# A nanobody against the RelE toxin

The surface this nanobody covers is a helical face of the bacterial addiction module toxin RelE, together with a neighboring loop and the strand near the start of the chain. It mixes exposed hydrophobic side chains with polar and charged ones.

Target sequence: MKLEFSKNALKNLQKIPFSEHVKIQKKLDDLMTDPFLGKKLQGEFENLRSLKAWPYRILYTIEDNIILIYKISHRQGVYKS

Starting nanobody: DVQLVESGGGSVQAGGSLRLSCAASGKLSDNTAYGWFRQAPGKEREGVAAGAVVFSRTYYADSVKGRFTVSLDNAENTVYLQMNSLKPEDTALYYCAAGRLRYLYFLEPENYDYWGQGTQVTVSS

In silico complex, binder last:
């Protein structure tokens, strides 16, 4: 299982303080151990899963043995876009 | 694919400085990590200094912090390593590496896809 960042997720990481990247990476490590760890979303977000990395949320999909990180943002804004 | 060619290695007295260059065959894309690694005889390859195209922060092994600086000139497709206050223990074969940014662990050699052939740095006491 390989992990990839989308262009969107890279832009998110640029705006997140580098001191916070350590805890985001720790959650990504958990995801590499269990790709289904995140909660499956419903409705228009049906193909997405959400994993908490307080105060951030990681949105991702699993396709063809790849974990694609779609978005990393503050919890309040993750679902609205 | 990216091809990487290192230059600037050589022999220097302890306390001296060297600047290594790594010419890439093309522009490094936004999803690219880059870095310098070294291997001394009888030791494992270890991360020295690294960064990513889209991040302003660079990362260093504890043994080189404050002495070494990595940088990228993407207009010239070149990664640099400025090495100051060199010590005999810095003697090693130095490799340039690049890879797709998949992890926020920048000093792990297994996270890099493309490697140069290496340039020798020798620091005498």
């Amino acid at each position: 299982m390989k992990l990839e960042f989308s262009k969107n997720a890279l832009k998110n990481l640029q705006k997140i303080p580098f001191s916070e990247h350590v805890k985001i990476q720790k959650k990504l490590d958990d995801l590499m151990t269990d790709p289904f760890l995140g909660k499956k979303l419903q409705g228009e977000f049906e193909n997405l899963r959400s994993l908490k990395a307080w105060p951030y949320r990681i949105l991702y999909t699993i396709e063809d043995n790849i974990i694609l990180i779609y978005k990393i943002s503050h919890r309040q804004g993750v679902y609205k876009s | 694919d990216v091809q990487l060619v290192e230059s600037g290695g050589g022999s220097v007295q302890a306390g001296g400085s060297l600047r290594l260059s790594c010419a890439a065959s093309g522009k490094l894309s936004d999803n690219t990590a880059y870095g310098w690694f070294r291997q001394a005889p009888g030791k494992e390859r270890e991360g020295v200094a690294a960064g990513a195209v889209v991040f302003s922060r660079t990362y260093y092994a504890d043994s080189v912090k404050g002495r070494f600086t990595v940088s990228l000139d993407n207009a010239e497709n070149t990664v640099y390593l400025q090495m100051n206050s060199l010590k005999p223990e810095d003697t090693a074969l130095y490799y340039c590496a690049a890879g797709r940014l998949r992890y926020l662990y920048f000093l792990e050699p297994e996270n890099y896809d493309y490697w140069g052939q290496g340039t020798q740095v020798t620091v005498s006491s």

Every structure and binding effect described here is computed, not measured. Residues are numbered sequentially along each chain, not by an antibody scheme. Replacements are always in the binder, and the residues they touch belong to the target. Each mutant is compared with the parent, the best design so far.

## Mutant 1

Problem. In CDR3, Arg102 forms a salt bridge with target Glu4 but lies near the like-charged Lys2. Leu104 packs against target Phe5, Leu13, His21 and Gln25, and Tyr105 hydrogen-bonds to target Asp29. What does Arg102Leu + Leu104Phe + Tyr105Leu do?

Solution. It is predicted to impair binding severely, and no reliable complex emerges. Losing two polar contacts while enlarging a closely surrounded side chain may be too much.

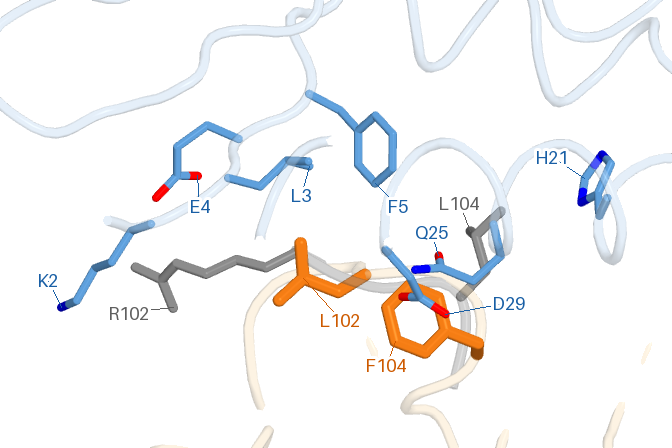
Leu104Phe and Arg102Leu, overlaid on the parent's pose near target Glu4, Phe5, His21 and Gln25, with old side chains gray, new ones orange and target residues blue. These views use one predicted model apiece and draw its polar contacts as dashes; the text follows the consensus of the predictions, so the two can differ.

## Mutant 2

Problem. Ser56 in CDR2 grazes target Phe18, while Arg100 and Arg102 both pair with target Glu4. How does Ser56Gln + Arg100Ala + Arg102Asp fare?

Solution. It is expected to be a much weaker binder, with no trustworthy pose. Glu4 loses both positive partners and would face an aspartate, which probably repels it.

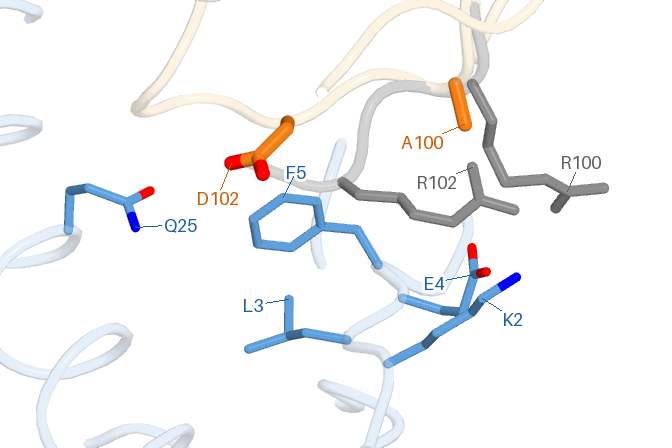
Arg102Asp and Arg100Ala, overlaid on the parent's pose near target Lys2, Glu4 and Phe5.

## Mutant 3

Problem. Asn31 in CDR1 brushes target Leu10, and Ser56 brushes target Phe18. Phe55 rests against target Leu13, Gln14, Phe18 and His21. What follows from Asn31Leu + Phe55Tyr + Ser56Asp?

Solution. The predicted effect is strongly negative, and the binder's placement is uncertain. A hydroxyl and a carboxylate may be costly to bury against this largely hydrophobic patch.

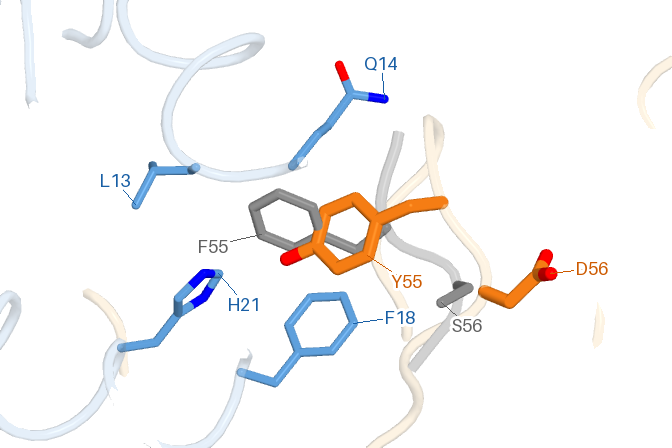
Phe55Tyr and Ser56Asp, overlaid on the parent's pose near target Leu13, Gln14, Phe18 and His21.

## Mutant 4

Problem. Phe55 covers the target's Leu13 patch, Arg100 pairs with target Glu4, and Tyr105 bonds to target Asp29. What is the effect of Phe55Trp + Arg100Ile + Tyr105His?

Solution. It is predicted to be damaging, and the model settles on no clear pose. Tryptophan may crowd the patch and histidine may fall short of Asp29, but the replacements cannot be judged separately.

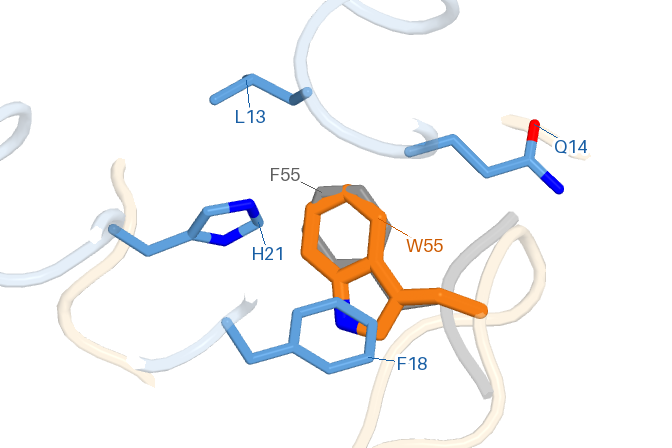
Phe55Trp beside target Leu13, Gln14, Phe18 and His21.

## Mutant 5

Problem. Arg57 lies against target Phe18, Leu101 against target Phe5, and Tyr105 against target Gln25 and Asp29. How does Arg57Ser + Leu101Phe + Tyr105Asn compare?

Solution. A far weaker binder is expected, without a dependable structure. Two shortened side chains probably give up contact, and a ring at 101 may not fit beside Phe5.

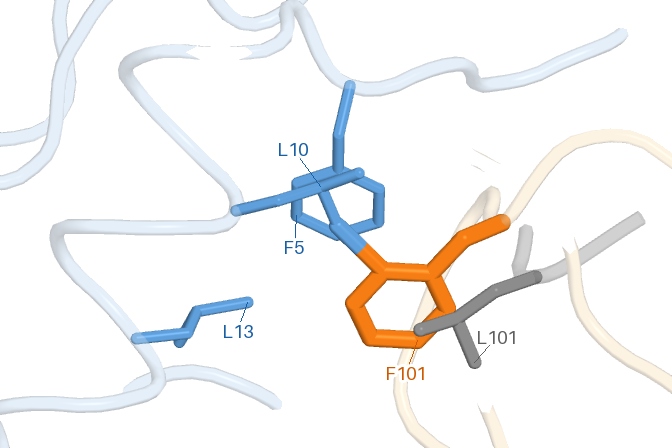
Leu101Phe beside target Phe5, Leu10 and Leu13.

## Mutant 6

Problem. Asp30 and Ser56 only skim target Leu10 and Phe18, respectively, while Phe55 sits on the target's Leu13 patch. What happens with Asp30Trp + Phe55Asn + Ser56Leu?

Solution. It is predicted to be highly damaging, leaving the pose unresolved. A small, polar asparagine plausibly covers the patch poorly, and the added hydrophobic groups do not appear to compensate.

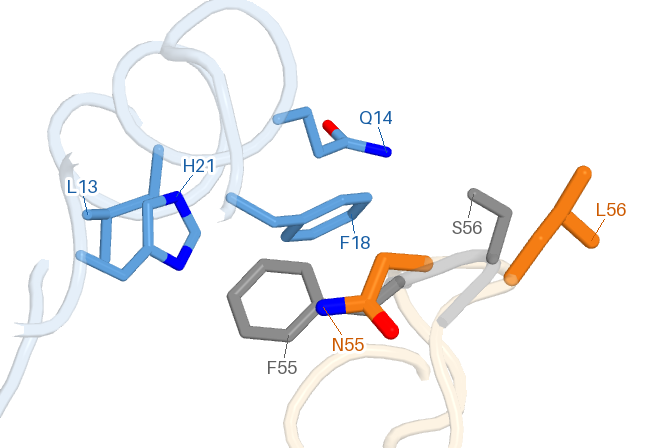
Phe55Asn and Ser56Leu, overlaid on the parent's pose near target Leu13, Gln14, Phe18 and His21.

## Mutant 7

Problem. Asp30 lightly touches target Leu10, and Tyr59 lightly touches target Phe18. Leu104 nestles among target Phe5, Leu13, His21 and Gln25. What does Asp30Glu + Tyr59Phe + Leu104Ile do?

Solution. Predicted binding is greatly impaired, with no credible pose, although each change is conservative. Position 104 is the likeliest cause: isoleucine branches nearer the backbone and may not fill the space as leucine does.

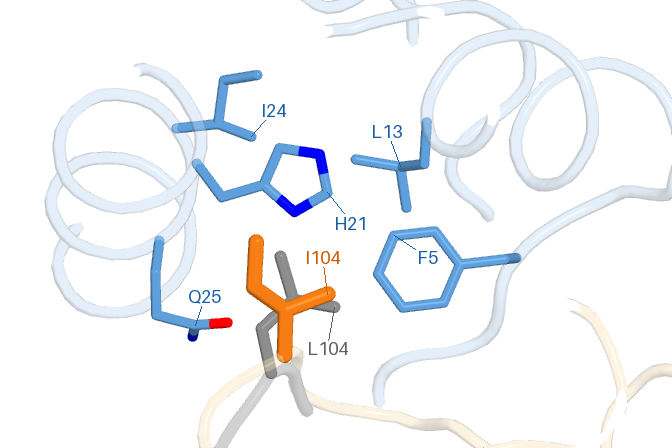
Leu104Ile among target Phe5, Leu13, His21, Ile24 and Gln25.

## Mutant 8

Problem. Phe55 and Arg57 both contact target Phe18, and Arg102 pairs with target Glu4. How does Phe55Asn + Arg57Lys + Arg102Asp fare?

Solution. The predicted effect is sharply negative, and the complex cannot be modelled reliably. Lost hydrophobic cover at 55 and a negative charge near Glu4 could each contribute.

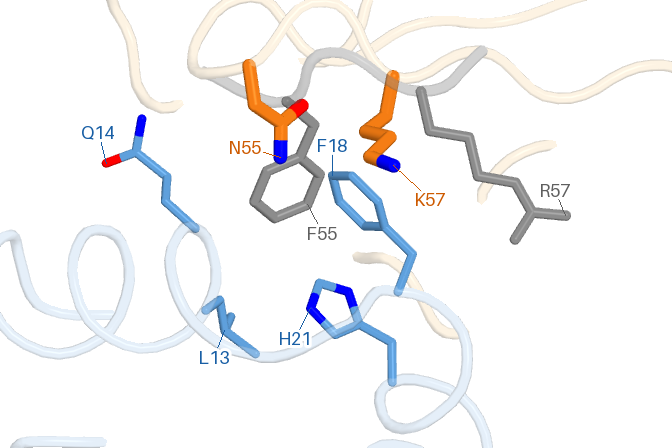
Phe55Asn and Arg57Lys, overlaid on the parent's pose near target Leu13, Gln14, Phe18 and His21.

## Mutant 9

Problem. Tyr103 leans on target Met32. Tyr105 packs against target Gln25 and hydrogen-bonds to Asp29, while Phe106 has no steady contact. What follows from Tyr103Ser + Tyr105Arg + Phe106Tyr?

Solution. It is predicted to improve binding and becomes the parent. Arg105 keeps the Gln25 contact and forms a salt bridge with Asp29. Tyr106 packs against target Phe18 and hydrogen-bonds to His21, while Ser103 only grazes target Phe5 and Gln25.

Elsewhere, Tyr59 settles onto target Phe18 and Leu104 reaches target Ile24. Phe55 leaves Phe18, and Arg102 loses target Glu4. The new charge pair and hydrogen bond probably outweigh those losses, though neither is tested alone.

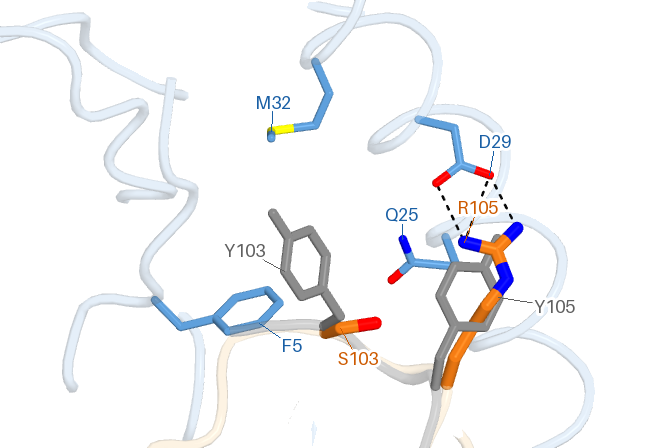
Tyr105Arg and Tyr103Ser near target Phe5, Gln25, Asp29 and Met32.

## Mutant 10

Problem. In CDR2, Ala52 and Ser56 have no steady contact, and Phe55 now touches target Leu13, Gln14 and His21. What is the effect of Ala52Val + Phe55Ile + Ser56Thr?

Solution. It is expected to be a stronger binder, and all three replacements carry forward. Val52 and Ile55 pack against target Leu10, Ile55 retains Gln14, and Thr56 contacts Gln14 with a backbone hydrogen bond.

Val54 moves from target Gln14 to Lys7 and Leu10, Asp30 pairs with Lys7, and Arg57 leaves target Phe18. Compact, branched side chains seem to seat the loop better, and position 55 evidently need not be aromatic.

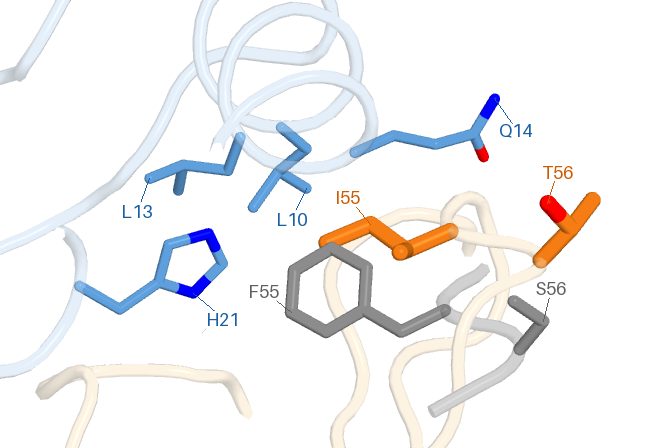
Phe55Ile and Ser56Thr near target Leu10, Leu13, Gln14 and His21.

## Mutant 11

Problem. Asp30 pairs with target Lys7, and Arg105 with target Asp29. Leu104 is surrounded by target Phe5, Leu13, His21, Ile24, Gln25 and Leu28. How does Asp30Gly + Leu104Phe + Arg105Lys compare?

Solution. It is predicted to be very damaging, with no convincing pose. As in mutant 1, phenylalanine may overfill the pocket. The lost charge at 30 and lysine's shorter reach could also matter.

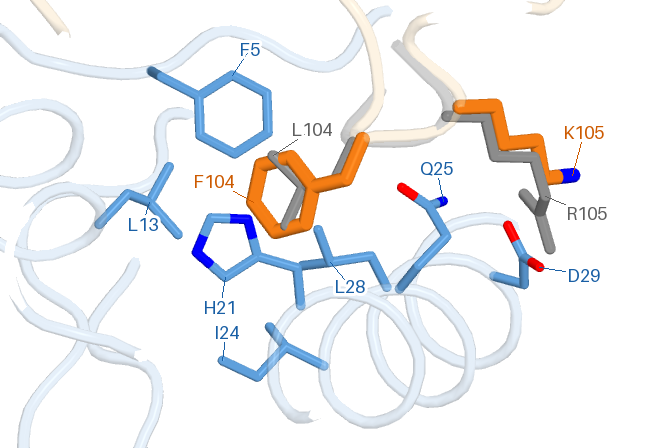
Leu104Phe and Arg105Lys near target Phe5, Leu13, Gln25, Leu28 and Asp29.

## Mutant 12

Problem. Tyr59 and Tyr106 both pack against target Phe18 and His21, with Tyr106 also hydrogen-bonding to His21. Arg105 pairs with target Asp29. What does Tyr59Leu + Arg105Tyr + Tyr106Arg do?

Solution. The predicted effect is heavily negative. Leu59 keeps only Phe18, Tyr105 trades the salt bridge for a hydrogen bond, and Arg106 bonds to His21 but loses the packing. Arg57 regains Phe18, and Val54 loses target Lys7. Hydrogen bonds apparently do not make up for the lost rings and charge pair.

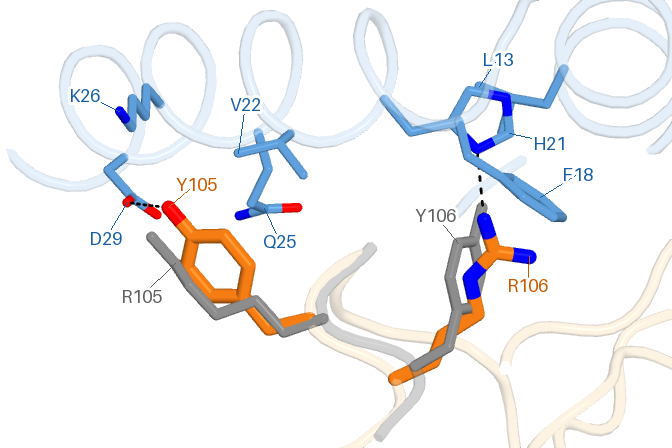
Arg105Tyr and Tyr106Arg near target Phe18, His21, Gln25 and Asp29.

## Mutant 13

Problem. Arg100 pairs with target Glu4. Leu104 fills its pocket and makes a backbone hydrogen bond to target Gln25, while Tyr106 covers target Phe18 and His21. What happens with Arg100Lys + Leu104Pro + Tyr106Thr?

Solution. It is expected to be a far weaker binder, and its position is undetermined. Proline restricts the backbone and lacks an amide hydrogen, while threonine is probably too short to replace tyrosine.

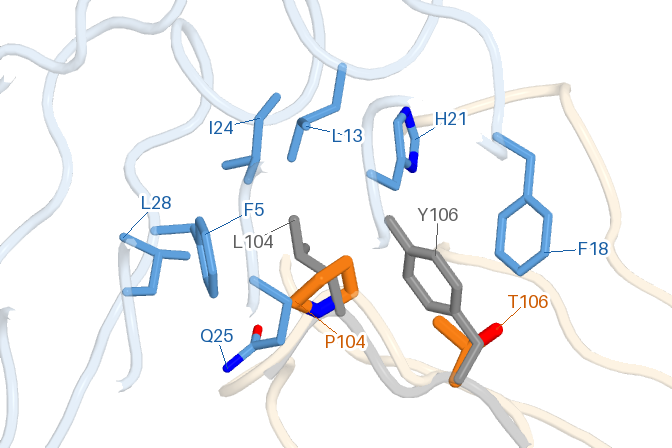
Leu104Pro and Tyr106Thr, overlaid on the parent's pose near target Phe5, Phe18, His21 and Gln25.

## Mutant 14

Problem. Asn31 skims target Phe5 and Leu10, Arg100 pairs with target Glu4, and Ser103 skims target Phe5 and Gln25. How does Asn31Gln + Arg100Tyr + Ser103Ala fare?

Solution. It is predicted to be tolerated, with little change, so the parent stays. Gln31 packs against Leu10, Tyr100 has no steady contact, and Ala103 remains peripheral. Either the Glu4 salt bridge contributes little or the new packing offsets its loss.

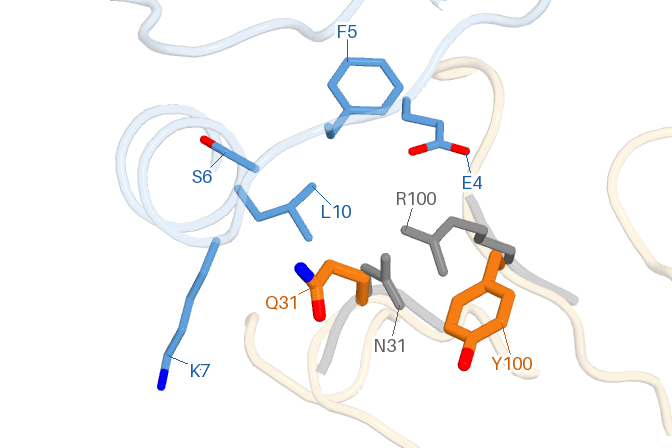
Asn31Gln and Arg100Tyr near target Glu4, Phe5 and Leu10.

## Mutant 15

Problem. Val54 touches target Lys7, Leu10 and Lys11. Arg57 hydrogen-bonds to the backbone of target Ile16, and Gly99 in CDR3 has no steady contact. What follows from Val54Ala + Arg57Tyr + Gly99Ala?

Solution. It is predicted to be advantageous and becomes the parent. Ala54 keeps only Leu10, Tyr57 packs against target Gln14, and Ala99 stays out of contact. Asp30 loses its salt bridge to Lys7, and Ile55 leaves Leu10. These contacts do not readily explain the gain, though alanine at 99 might stiffen CDR3.

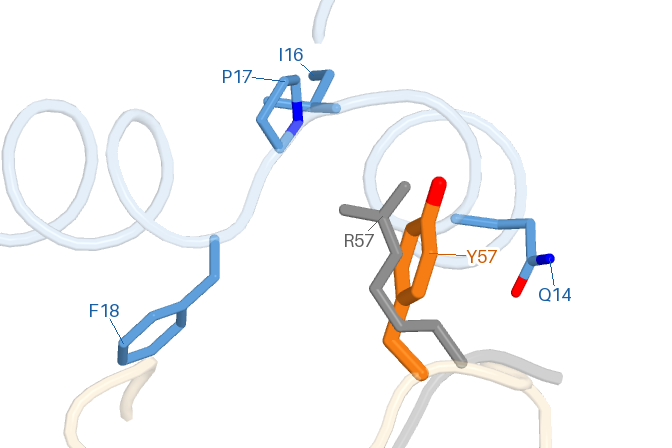
Arg57Tyr near target Gln14, Ile16, Pro17 and Phe18.

## Mutant 16

Problem. Tyr59 rests on target Phe18, and Ser103 brushes target Phe5 and Gln25. Tyr106 packs against Phe18 and His21 and hydrogen-bonds to the latter. What is the effect of Tyr59Val + Ser103Gly + Tyr106His?

Solution. It is predicted to impair binding greatly. Val59 still touches Phe18, Gly103 stays marginal, and Tyr57 shifts from target Gln14 to Phe18. His106 makes no steady contact, so losing tyrosine's reach there is the likeliest cause.

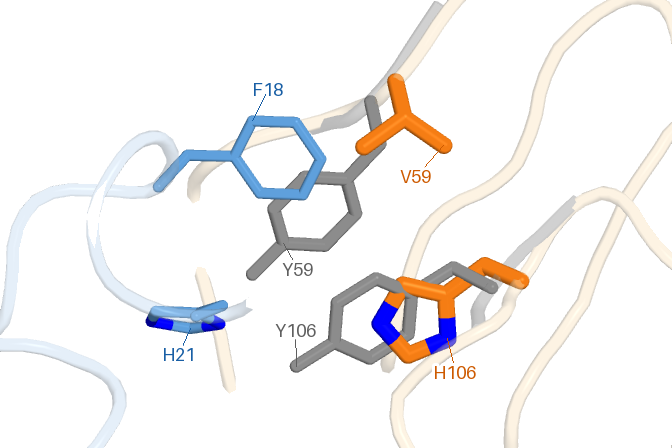
Tyr106His and Tyr59Val near target Phe18 and His21.

## The best design and what the target favors

Mutant 15 is the best overall. It has a confidently modelled interface and is expected to be a much stronger binder than the starting nanobody. It carries Ala52Val + Val54Ala + Phe55Ile + Ser56Thr + Arg57Tyr + Gly99Ala + Tyr103Ser + Tyr105Arg + Phe106Tyr.

Final nanobody: DVQLVESGGGSVQAGGSLRLSCAASGKLSDNTAYGWFRQAPGKEREGVAAGVVAITYTYYADSVKGRFTVSLDNAENTVYLQMNSLKPEDTALYYCAAARLRSLRYLEPENYDYWGQGTQVTVSS

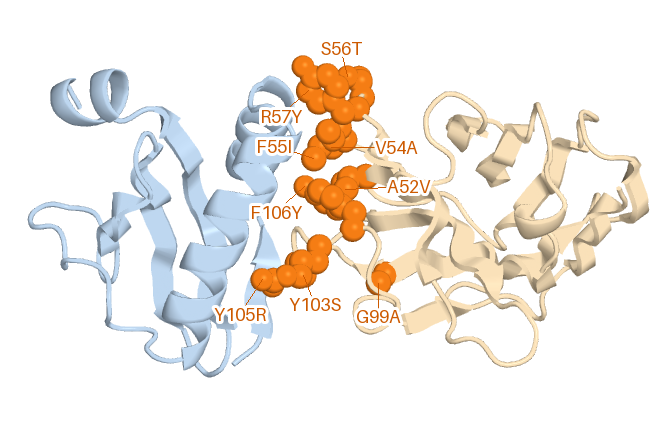
The whole final complex, with the target pale blue, the binder pale orange and side chains that differ from the start as orange spheres.

Because replacements always come in groups, preferences at single positions are inferences. In CDR3, the predictions favor leucine at 104, filling the pocket of target Phe5, Leu13, His21, Ile24, Gln25 and Leu28, with Leu101 also on Phe5. They favor arginine at 105 to pair with target Asp29, and tyrosine at 106 to cover Phe18 and bond to His21. Position 103 can be small, and the salt bridge from Arg100 to target Glu4 appears negotiable.

In CDR2, the predictions favor alanine at 54 against target Leu10, isoleucine at 55 against Leu13 and Gln14, and threonine at 56 hydrogen-bonding to Gln14. Tyrosines at 57 and 59 cover target Gln14 and Phe18.

They argue against reshaping Leu104, giving up tyrosine at 59 or 106, placing larger or polar side chains at 55, and putting aspartate at 102 near target Glu4.